What a Helical, Partly Greasy Surface Asks of a Small Binder

The target is an auto-transporter adhesin head GIN domain-containing protein from Bacteroidota, and the sequence shown may be only one domain of it.

Target sequence: MVVTTANIMLLASQGTNLVIDAETKSTAELINIAGAVGIAEGHLTIKNCGKKQFADLLSIKTVYPKNITFDFTEIKV

The binder is a minibinder of 88 residues, built mostly from helices.

Starting design: DEEKEFEFYYNVLKEAAKKKGKKPDKYFFTLLGLAAEDENPVDFLKFIIKKVADSPEKKFLKKNMKKMVKLGVFPEEAKEVEEKFLKN

Predicted starting complex, target first:
């Protein structure tokens, strides 16, 4: 199965909790995923955030800030 | 047929809202996000606008579209459709 951002958003709409790799998604994609998760009252964990600009992370957070986790535990130099 | 695909997305979100005891307008952000991620975002946006054209839900679609334009999630090709819809 090919996992597209649209399919991720459809899963999010069902209330599914998601873990998403930030390095595989644009900031716009992450905003759309975060919105879909927030509306459906699920939880979103975003991994590998170290390469995203801080302003982009803030944009993702402000969409629907409930139940978003930014994971910084795997920062690679 | 892409219109059948758009109808599928619309109906999935409509059913998700129903299961949560919410009105479909609560899912307009997600619906617009699906359009932003689509291969044909202009056609999808036109489909969504047409769906609400004669309903009281139109103002809720406008509210969500304004928010999402501000967030910068739509591709450049969608700008004309957005401006035309929001102007009305």
């Amino acid at each position: 199965m090919v996992v597209t951002t649209a399919n991720i958003m459809l899963l999010a709409s069902q209330g599914t909790n998601l873990v998403i790799d930030a390095e595989t998604k644009s900031t716009a994609e992450l905003i759309n995923i975060a919105g879909a998760v927030g509306i459906a009252e699920g939880h979103l964990t975003i991994k590998n955030c170290g390469k995203k600009q801080f302003a982009d992370l803030l944009s993702i957070k402000t969409v629907y800030p409930k139940n978003i986790t930014f994971d910084f535990t795997e920062i690679k130099v | 047929d892409e219109e059948k695909e758009f109808e599928f997305y619309y109906n999935v979100l409509k059913e998700a809202a129903k299961k949560k005891g919410k009105k479909p307008d609560k899912y307009f952000f997600t619906l617009l996000g699906l359009a932003a991620e689509d291969e044909n975002p202009v056609d999808f946006l036109k489909f969504i606008i047409k769906k609400v054209a004669d309903s009281p839900e139109k103002k809720f679609l406008k509210k969500n579209m304004k928010k999402m334009v501000k967030l910068g999630v739509f591709p450049e090709e969608a700008k004309e459709v957005e401006e035309k819809f929001l102007k009305n």

The site lies mainly on target helices. Target residues A6, M9, L10, I31, A36 and I39 give it a greasy character, N32 adds a polar spot, and E29 and E41 are acidic. In the starting design, binder residues from helix 1, helix 2, helix 4 and two loops meet this surface. Structures and verdicts alike are computed from predicted complexes; nothing here is measured. Each design below alters several binder residues of the incumbent, the best design so far, so ask each time which change could matter, and whether the comparison can tell you.

1. The incumbent is the starting design. On helix 1, Y9 packs against target L10. On helix 2, K26 only grazes I39, while F29 rests on G35, I39 and V63. K87, on helix 5, has no lasting contact. How would you characterise the impact of Y9K, K26E, F29L and K87N on the bound state? Result: it is predicted to be strongly destabilised, and the incumbent stays. K9 still packs against L10, but L29 has no lasting contact with the target. A likely reason is that leucine is smaller than phenylalanine and lacks its aromatic ring, though four replacements made together cannot prove it.

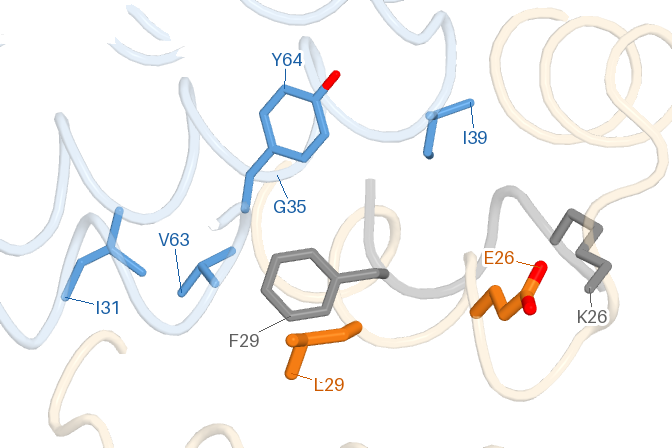
Close-up of F29L and K26E with target residues I31, G35, I39, V63 and Y64, the old side chains in gray, the new ones in orange and the target's residues in blue. Dashes in these pictures mark polar contacts in a single prediction; the discussion ignores those that don't recur across predictions.

2. On helix 1, V12 packs against target L10. On helix 2, E37 lies against T5 and E29 and hydrogen-bonds to N32, with its negative charge close to that of E29. On helix 4, M68 lightly touches N32. How is the favourability of binding affected by V12A, E37Y and M68Q? Result: it is predicted to go up, so all three replacements are carried forward in a new incumbent. Y37 now packs against T5, A6, M9, E29 and N32, Q68 hydrogen-bonds to N32, and A12 makes only light contact. Removing the like charge beside E29 probably helps, but the three shares cannot be separated.

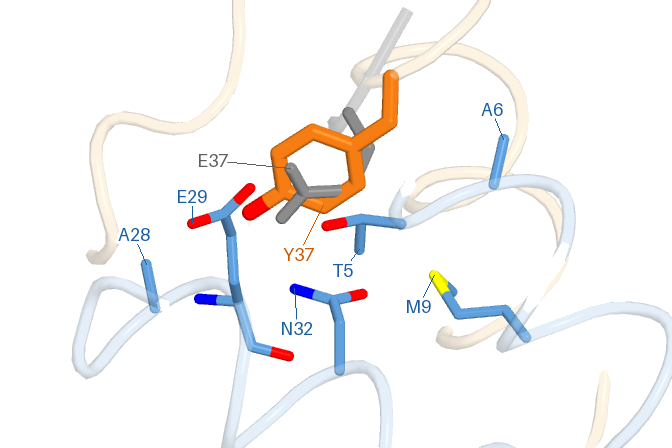
Close-up of E37Y with target residues T5, A6, M9, A28, E29 and N32.

3. In the new incumbent, K22, in a loop, forms a salt bridge with target E41 and packs against I39. On helix 2, F29 packs against I31 and N32, T30 against A36 and I39, and L34 against A6, M9 and L10. Do K22E, F29Y, T30E and L34A improve binding, or are they a liability? Result: together they are a large liability, by prediction, and the incumbent stands. E22 turns to target Y64, Y29 touches I31 and N32 only lightly, and A34 keeps just M9. E30 still packs well. One plausible reason is that K22E puts a negative charge where a positive one had paired with acidic E41.

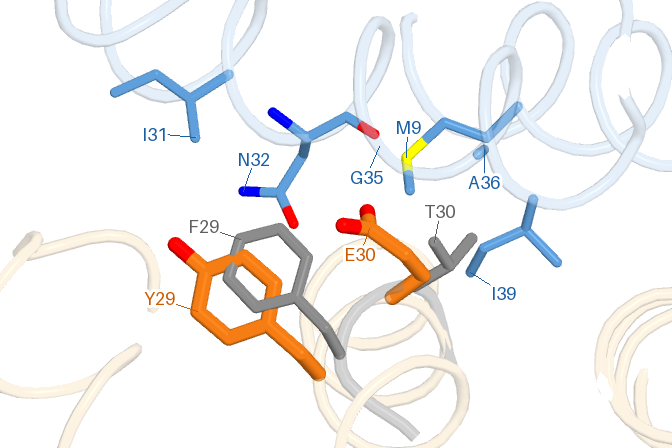
Close-up of T30E and F29Y with target residues M9, I31, N32, G35, A36 and I39.

4. On helix 2, Y27 brushes target I39, G33 sits lightly by M9 and N32, and Y37 packs against T5, A6, M9, E29 and N32. On helix 4, Q68 hydrogen-bonds to N32. After Y27H, G33R, Y37L and Q68Y, how well does this binder bind? Result: probably much less well than before, the prediction says, and nothing is carried forward. The model finds no trustworthy arrangement of the complex, so there are no new contacts to read. G33R may be part of the trouble, since it puts a long, charged side chain where there was none.

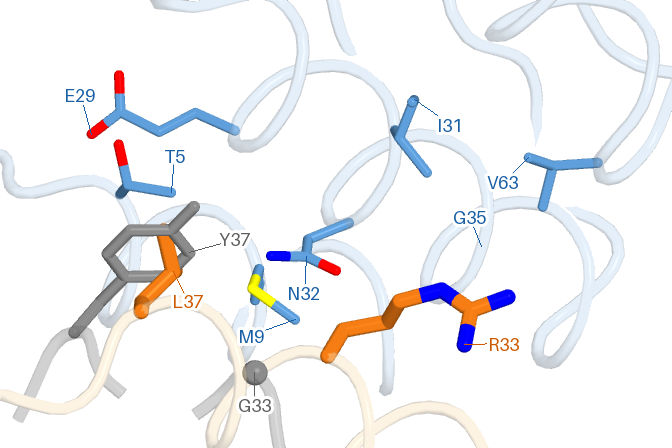
Close-up of Y37L and G33R with target residues T5, M9, E29, I31, N32, G35 and V63.

5. L13, on helix 1, lightly touches target S13 and I39. P56, on helix 4, touches nothing lasting, and Q68 hydrogen-bonds to N32. Tell me plainly: do L13I, P56K and Q68N help or harm binding? Result: they harm it, by prediction, and the incumbent is kept. I13 still makes light contact, now with L10 and S13, and K56 has no lasting contact. N68 loses N32 altogether, perhaps because asparagine is shorter than glutamine.

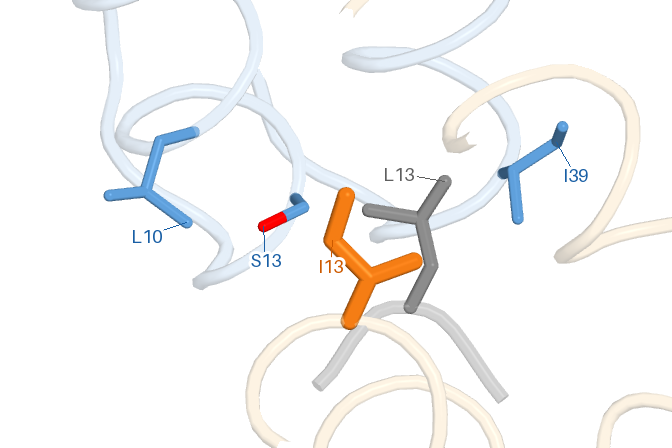
Close-up of L13I with target residues L10, S13 and I39.

6. A16, on helix 1, sits lightly by target S13, Q14 and I39. F29 packs against I31 and N32, and V73, in a loop, grazes A28 and N32. How would you describe the effect of A16E, F29Y and V73Q on the bound state? Result: a severe destabilisation is predicted, and the incumbent remains. No reliable placement of the binder emerges, so the new contacts are unknown. All three replacements add polarity, and A16E also brings bulk and charge to a spot held by a small residue, which may be hard to accommodate.

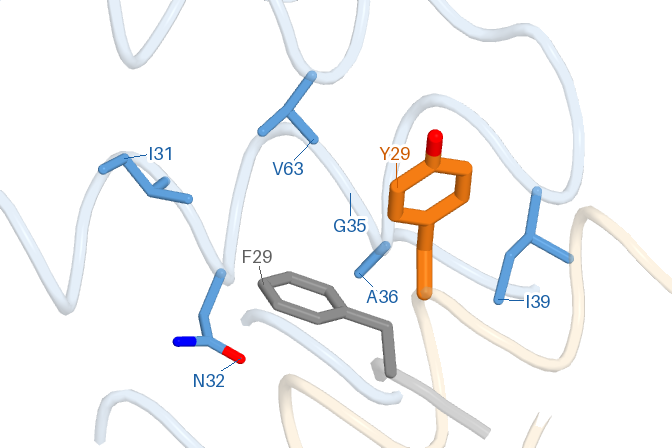
Close-up of F29Y, laid onto the earlier design's pose, with target residues I31, N32, G35, A36, I39 and V63.

7. K20, on helix 1, packs against target A40 and E41 and forms a salt bridge with E41. On helix 2, F29 packs against I31 and N32, G33 lies lightly by M9 and N32, and L34 packs against A6, M9 and L10. What do K20G, F29I, G33K and L34H do to the favourability of binding? Result: it is expected to fall a long way, and none of the four is kept. Again the modelled complex is too uncertain to read. L34H would set a polar ring among greasy neighbours, one likely cost among several.

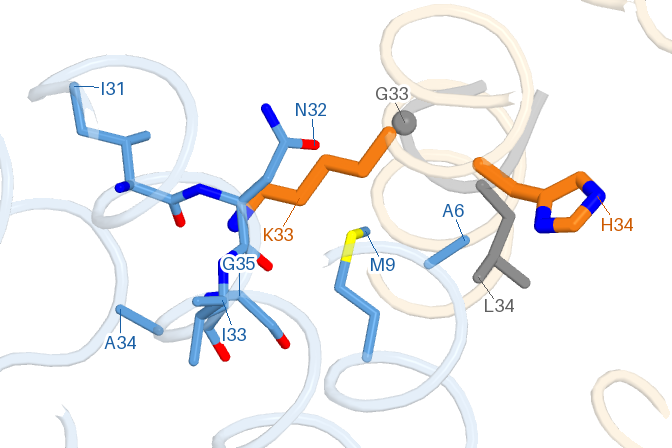
Close-up of L34H and G33K, laid onto the earlier design's pose, with target residues A6, M9, I31, N32, I33, A34 and G35.

8. E2, on helix 1, and N88, at the chain's end, have no lasting contact with the target. A12 lightly touches L10 and Q14. Do E2I, A12V and N88S improve binding, or are they a liability? Result: a large liability, according to the prediction, so the incumbent keeps its place. V12 still makes only light contact, now including S13, and the other two new residues touch nothing lasting. Elsewhere, K20 stops packing against A40 and F29 against I31, while Y27 gains I39. The contacts do not explain so large a drop.

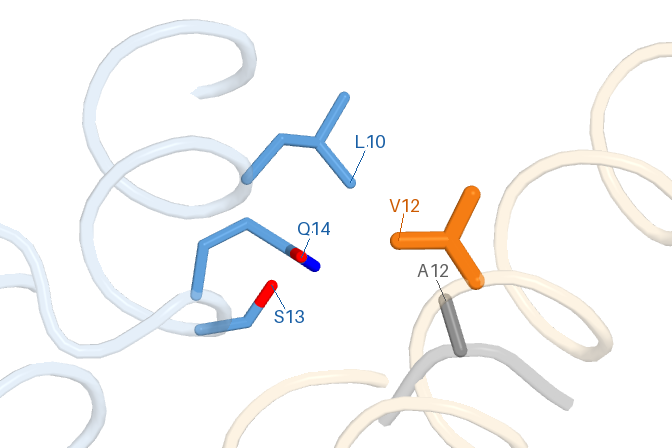
Close-up of A12V with target residues L10, S13 and Q14.

9. Y9 packs against target L10, K26 grazes I39, F29 packs against I31 and N32, and L71, on helix 4, packs against I31. With Y9E, K26M, F29Y and L71E in place, how well does the binder bind? Result: probably far less well than before, as modelled, and the incumbent is unchanged. M26 gains packing on I39, but E9 loses L10, and both Y29 and E71 are left with light contact. A charged glutamate at position 71 probably suits greasy I31 poorly.

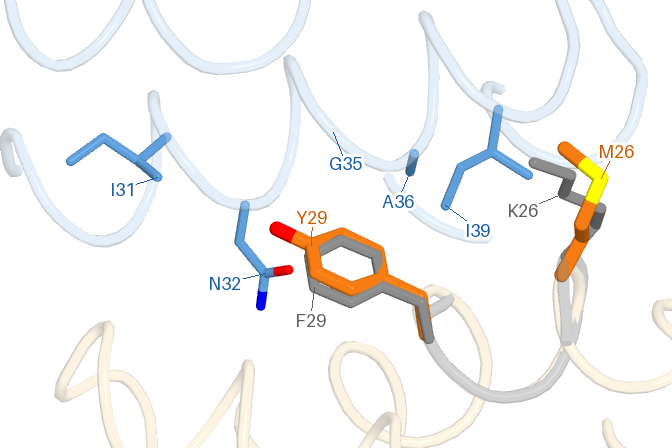
Close-up of K26M and F29Y, with the old binder laid onto the new pose, and target residues I31, N32, G35, A36 and I39.

10. K22 packs against target I39 and holds its salt bridge with E41. F29 packs against I31 and N32, T30 against A36 and I39, and V73 grazes A28 and N32. Plainly, do K22N, F29W, T30S and V73T help or harm? Result: harm is predicted, and the incumbent stays. This is instructive, because W29 touches more than F29 did, adding G35, I39 and a hydrogen bond to the backbone of N32, and T73 hydrogen-bonds to N32. But S30 makes only light contact, and N22, being uncharged, gives up the salt bridge with E41, which may outweigh the gains.

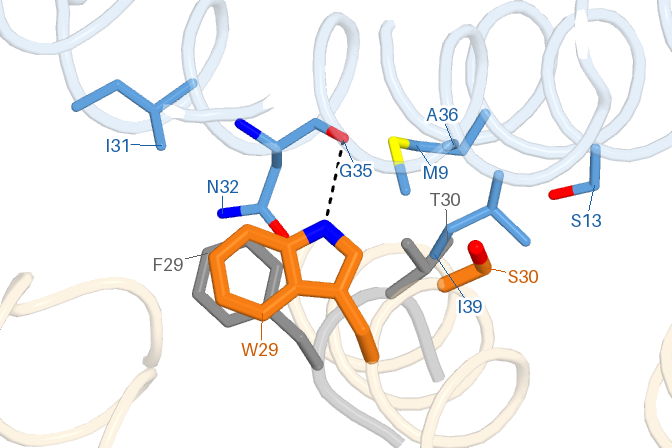
Close-up of F29W and T30S with target residues M9, S13, I31, N32, G35, A36 and I39.

11. F8, on helix 1, has no lasting contact. Y9 packs against target L10, A16 sits lightly by S13, Q14 and I39, and L71 packs against I31. How would you characterise the impact of F8I, Y9L, A16V and L71P on the bound state? Result: the prediction is strong destabilisation, and no replacement is adopted. The binder cannot be placed with confidence. Proline tends to disrupt helices, so L71P, within helix 4, is a reasonable suspect, but only a suspect.

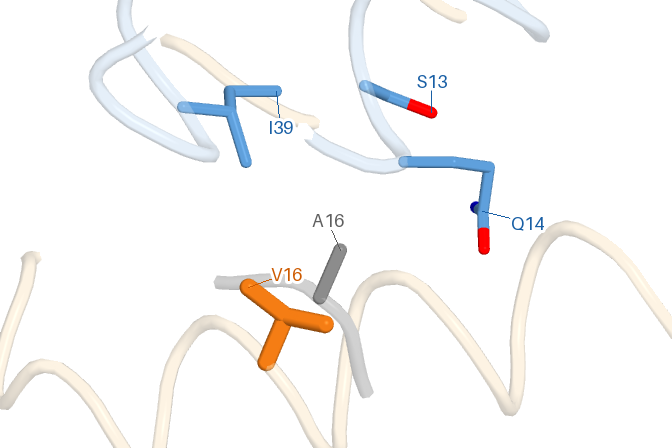
Close-up of A16V, laid onto the earlier design's pose, with target residues S13, Q14 and I39.

12. F8 again starts without lasting contact, Y9 packs against target L10, L13 lightly touches S13 and I39, and K22 pairs with E41 while packing against I39. Is binding made more or less favourable by F8R, Y9L, L13N and K22R? Result: much less favourable, by prediction, and the incumbent holds. The modelled interface is not dependable. K22R keeps the positive charge, so charge at that position does not account for the loss; L13N, which swaps a greasy side chain for a polar one, might contribute.

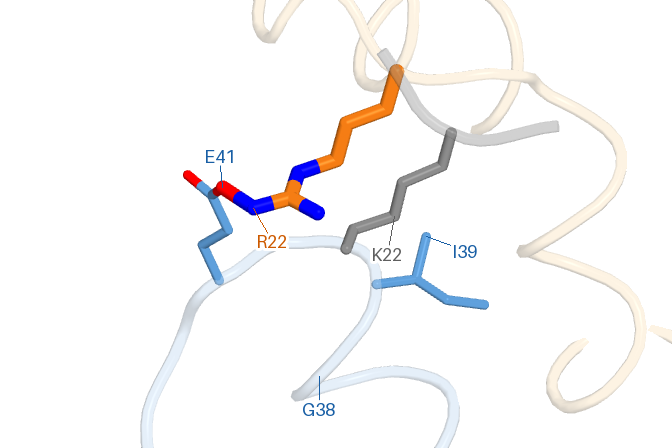
Close-up of K22R with target residues G38, I39 and E41.

13. F29 packs against target I31 and N32, T30 against A36 and I39, and L71 against I31. Are F29L, T30V and L71H an improvement or a liability? Result: a serious liability, as predicted, and the incumbent is retained. V30 still packs against A36, but L29 only brushes I39 and H71 has no lasting contact. Two greasy contacts with I31 are gone, which probably matters, though the design cannot say which loss weighs more.

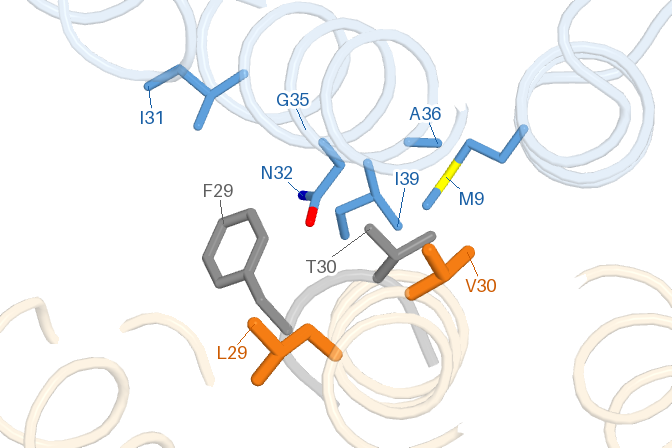
Close-up of T30V and F29L with target residues M9, I31, N32, G35, A36 and I39.

14. F8 has no lasting contact, and A17, also on helix 1, grazes target I39. K20 and K22 both form salt bridges with E41, K20 packing against A40 as well and K22 against I39. After F8I, A17N, K20H and K22W, how well should this binder bind? Result: probably less well than before, on the computed evidence, and the incumbent stays. H20 keeps A40, N17 still grazes I39, and I8 and W22 find no lasting contact. Both salt bridges with acidic E41 are lost, a likely part of the cost.

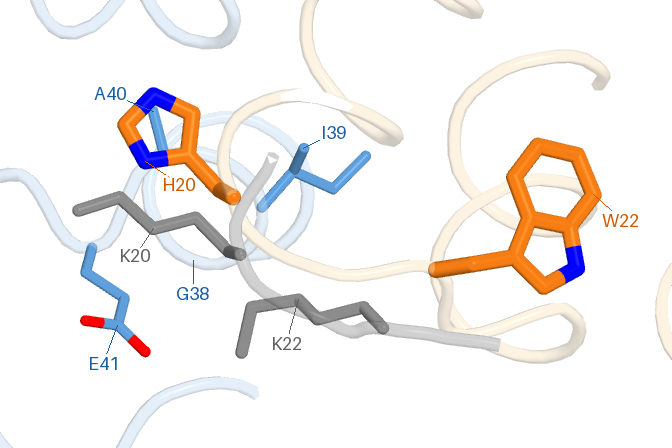
Close-up of K20H and K22W with target residues G38, I39, A40 and E41.

15. L13 lightly touches target S13 and I39, Y37 packs against T5, A6, M9, E29 and N32, and Q68 hydrogen-bonds to N32. Do L13F, Y37I and Q68M help or harm binding? Result: they harm it badly, the prediction says, and are not kept. F13 gains broad packing on M9, L10, S13 and I39, yet I37 keeps only T5, and M68 touches N32 lightly. Isoleucine is smaller than tyrosine and has no aromatic ring, which probably explains the shrunken contact at position 37.

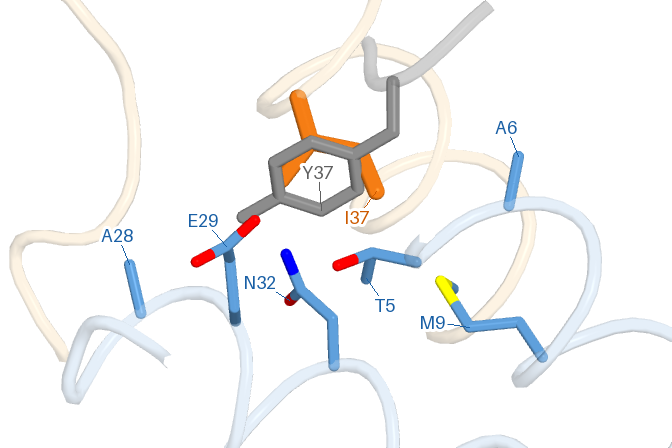
Close-up of Y37I with target residues T5, A6, M9, A28, E29 and N32.

16. L13, Y37 and Q68 start with the same contacts as in the previous design, and L71 packs against target I31. What happens to the bound state with L13M, Y37F, Q68E and L71E? Result: it is predicted to be greatly destabilised, and the incumbent continues. M13 packs against S13, and F37 still covers T5, A28, E29 and N32. By contrast, E68 only grazes N32 and E71 loses I31. Placing a charge where leucine met a greasy residue is a likely cost, so this design does not isolate the value of tyrosine's hydroxyl.

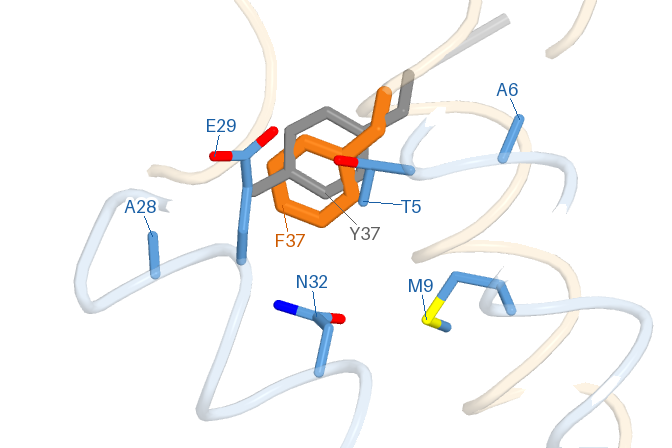
Close-up of Y37F with target residues T5, A6, M9, A28, E29 and N32.

17. Y9 packs against target L10, A12 lightly touches L10 and Q14, K26 grazes I39, and E82, on helix 5, has no lasting contact. How is the favourability of binding affected by Y9K, A12L, K26E and E82V? Result: it is predicted to rise, and all four replacements are carried forward. K9 still packs against L10, L12 makes a hydrogen bond to Q14 through its own backbone, E26 grazes I39, and V82 touches nothing lasting. T30 no longer packs against I39. These modest shifts do not clearly explain the gain, and no single replacement can claim it.

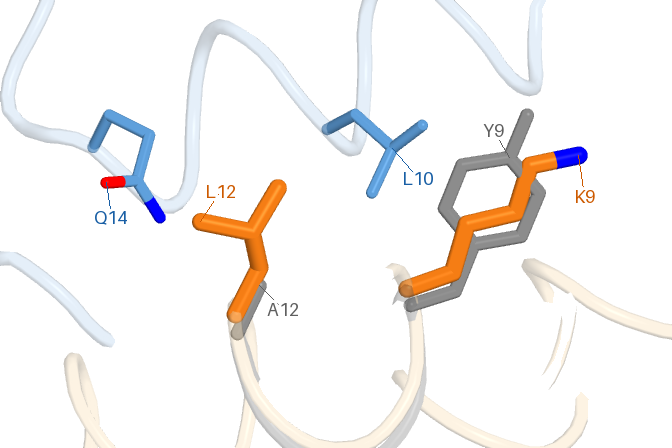
Close-up of A12L and Y9K with target residues L10 and Q14.

This last incumbent is the best design overall, and it is predicted to bind better than the starting design. It differs from the start by Y9K, V12L, K26E, E37Y, M68Q and E82V.

Final design: DEEKEFEFKYNLLKEAAKKKGKKPDEYFFTLLGLAAYDENPVDFLKFIIKKVADSPEKKFLKKNMKKQVKLGVFPEEAKEVVEKFLKN

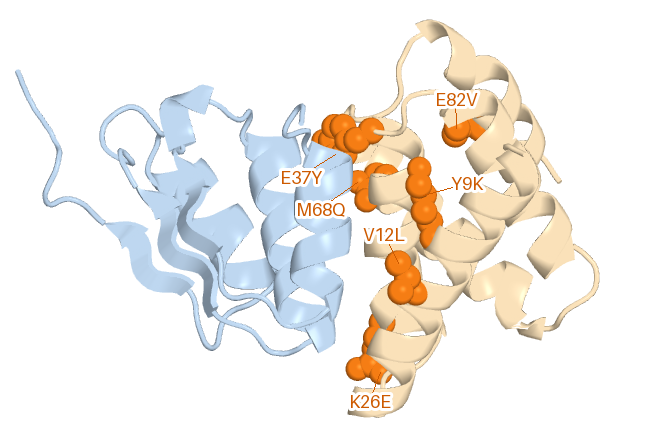
The whole final complex, with the target in pale blue, the binder in pale orange and the side chains that differ from the start as orange spheres.

So what does this target want from a binder? The predictions favor a greasy core on helices 2 and 4. L34 covers target A6, M9 and L10, L71 meets I31, and F29 packs against I31 and N32. Leucine, isoleucine, tyrosine and tryptophan at position 29 all appear in designs that lose, although always beside other replacements. At position 71, glutamate, proline and histidine fare no better.

Around that core, the predictions favor a broad aromatic residue at position 37, where Y37 spans T5 to N32, and a glutamine at position 68 to hydrogen-bond with N32. At the edge, K20 and K22 suit acidic E41. Keep the contact at position 30 modest, as T30 does on A36.

What should you avoid? An acid at position 22, facing E41, looks unwise, as do charged or polar side chains at positions 34 and 71. Be wary of bulk or charge at positions 16 and 33, where the designs that tried it gave no dependable complex. Position 26 is more forgiving: E26 appears in a losing design and in the best one, as does K9, so neither is harmful in every setting. Position 12 remains a puzzle, since alanine and leucine each arrive with a gain and valine with a loss.

Finally, more contact is not always better: W29 and F13 both gain packing in designs that lose. Judge the whole interface, and treat every lesson drawn from combined replacements as a lead to test.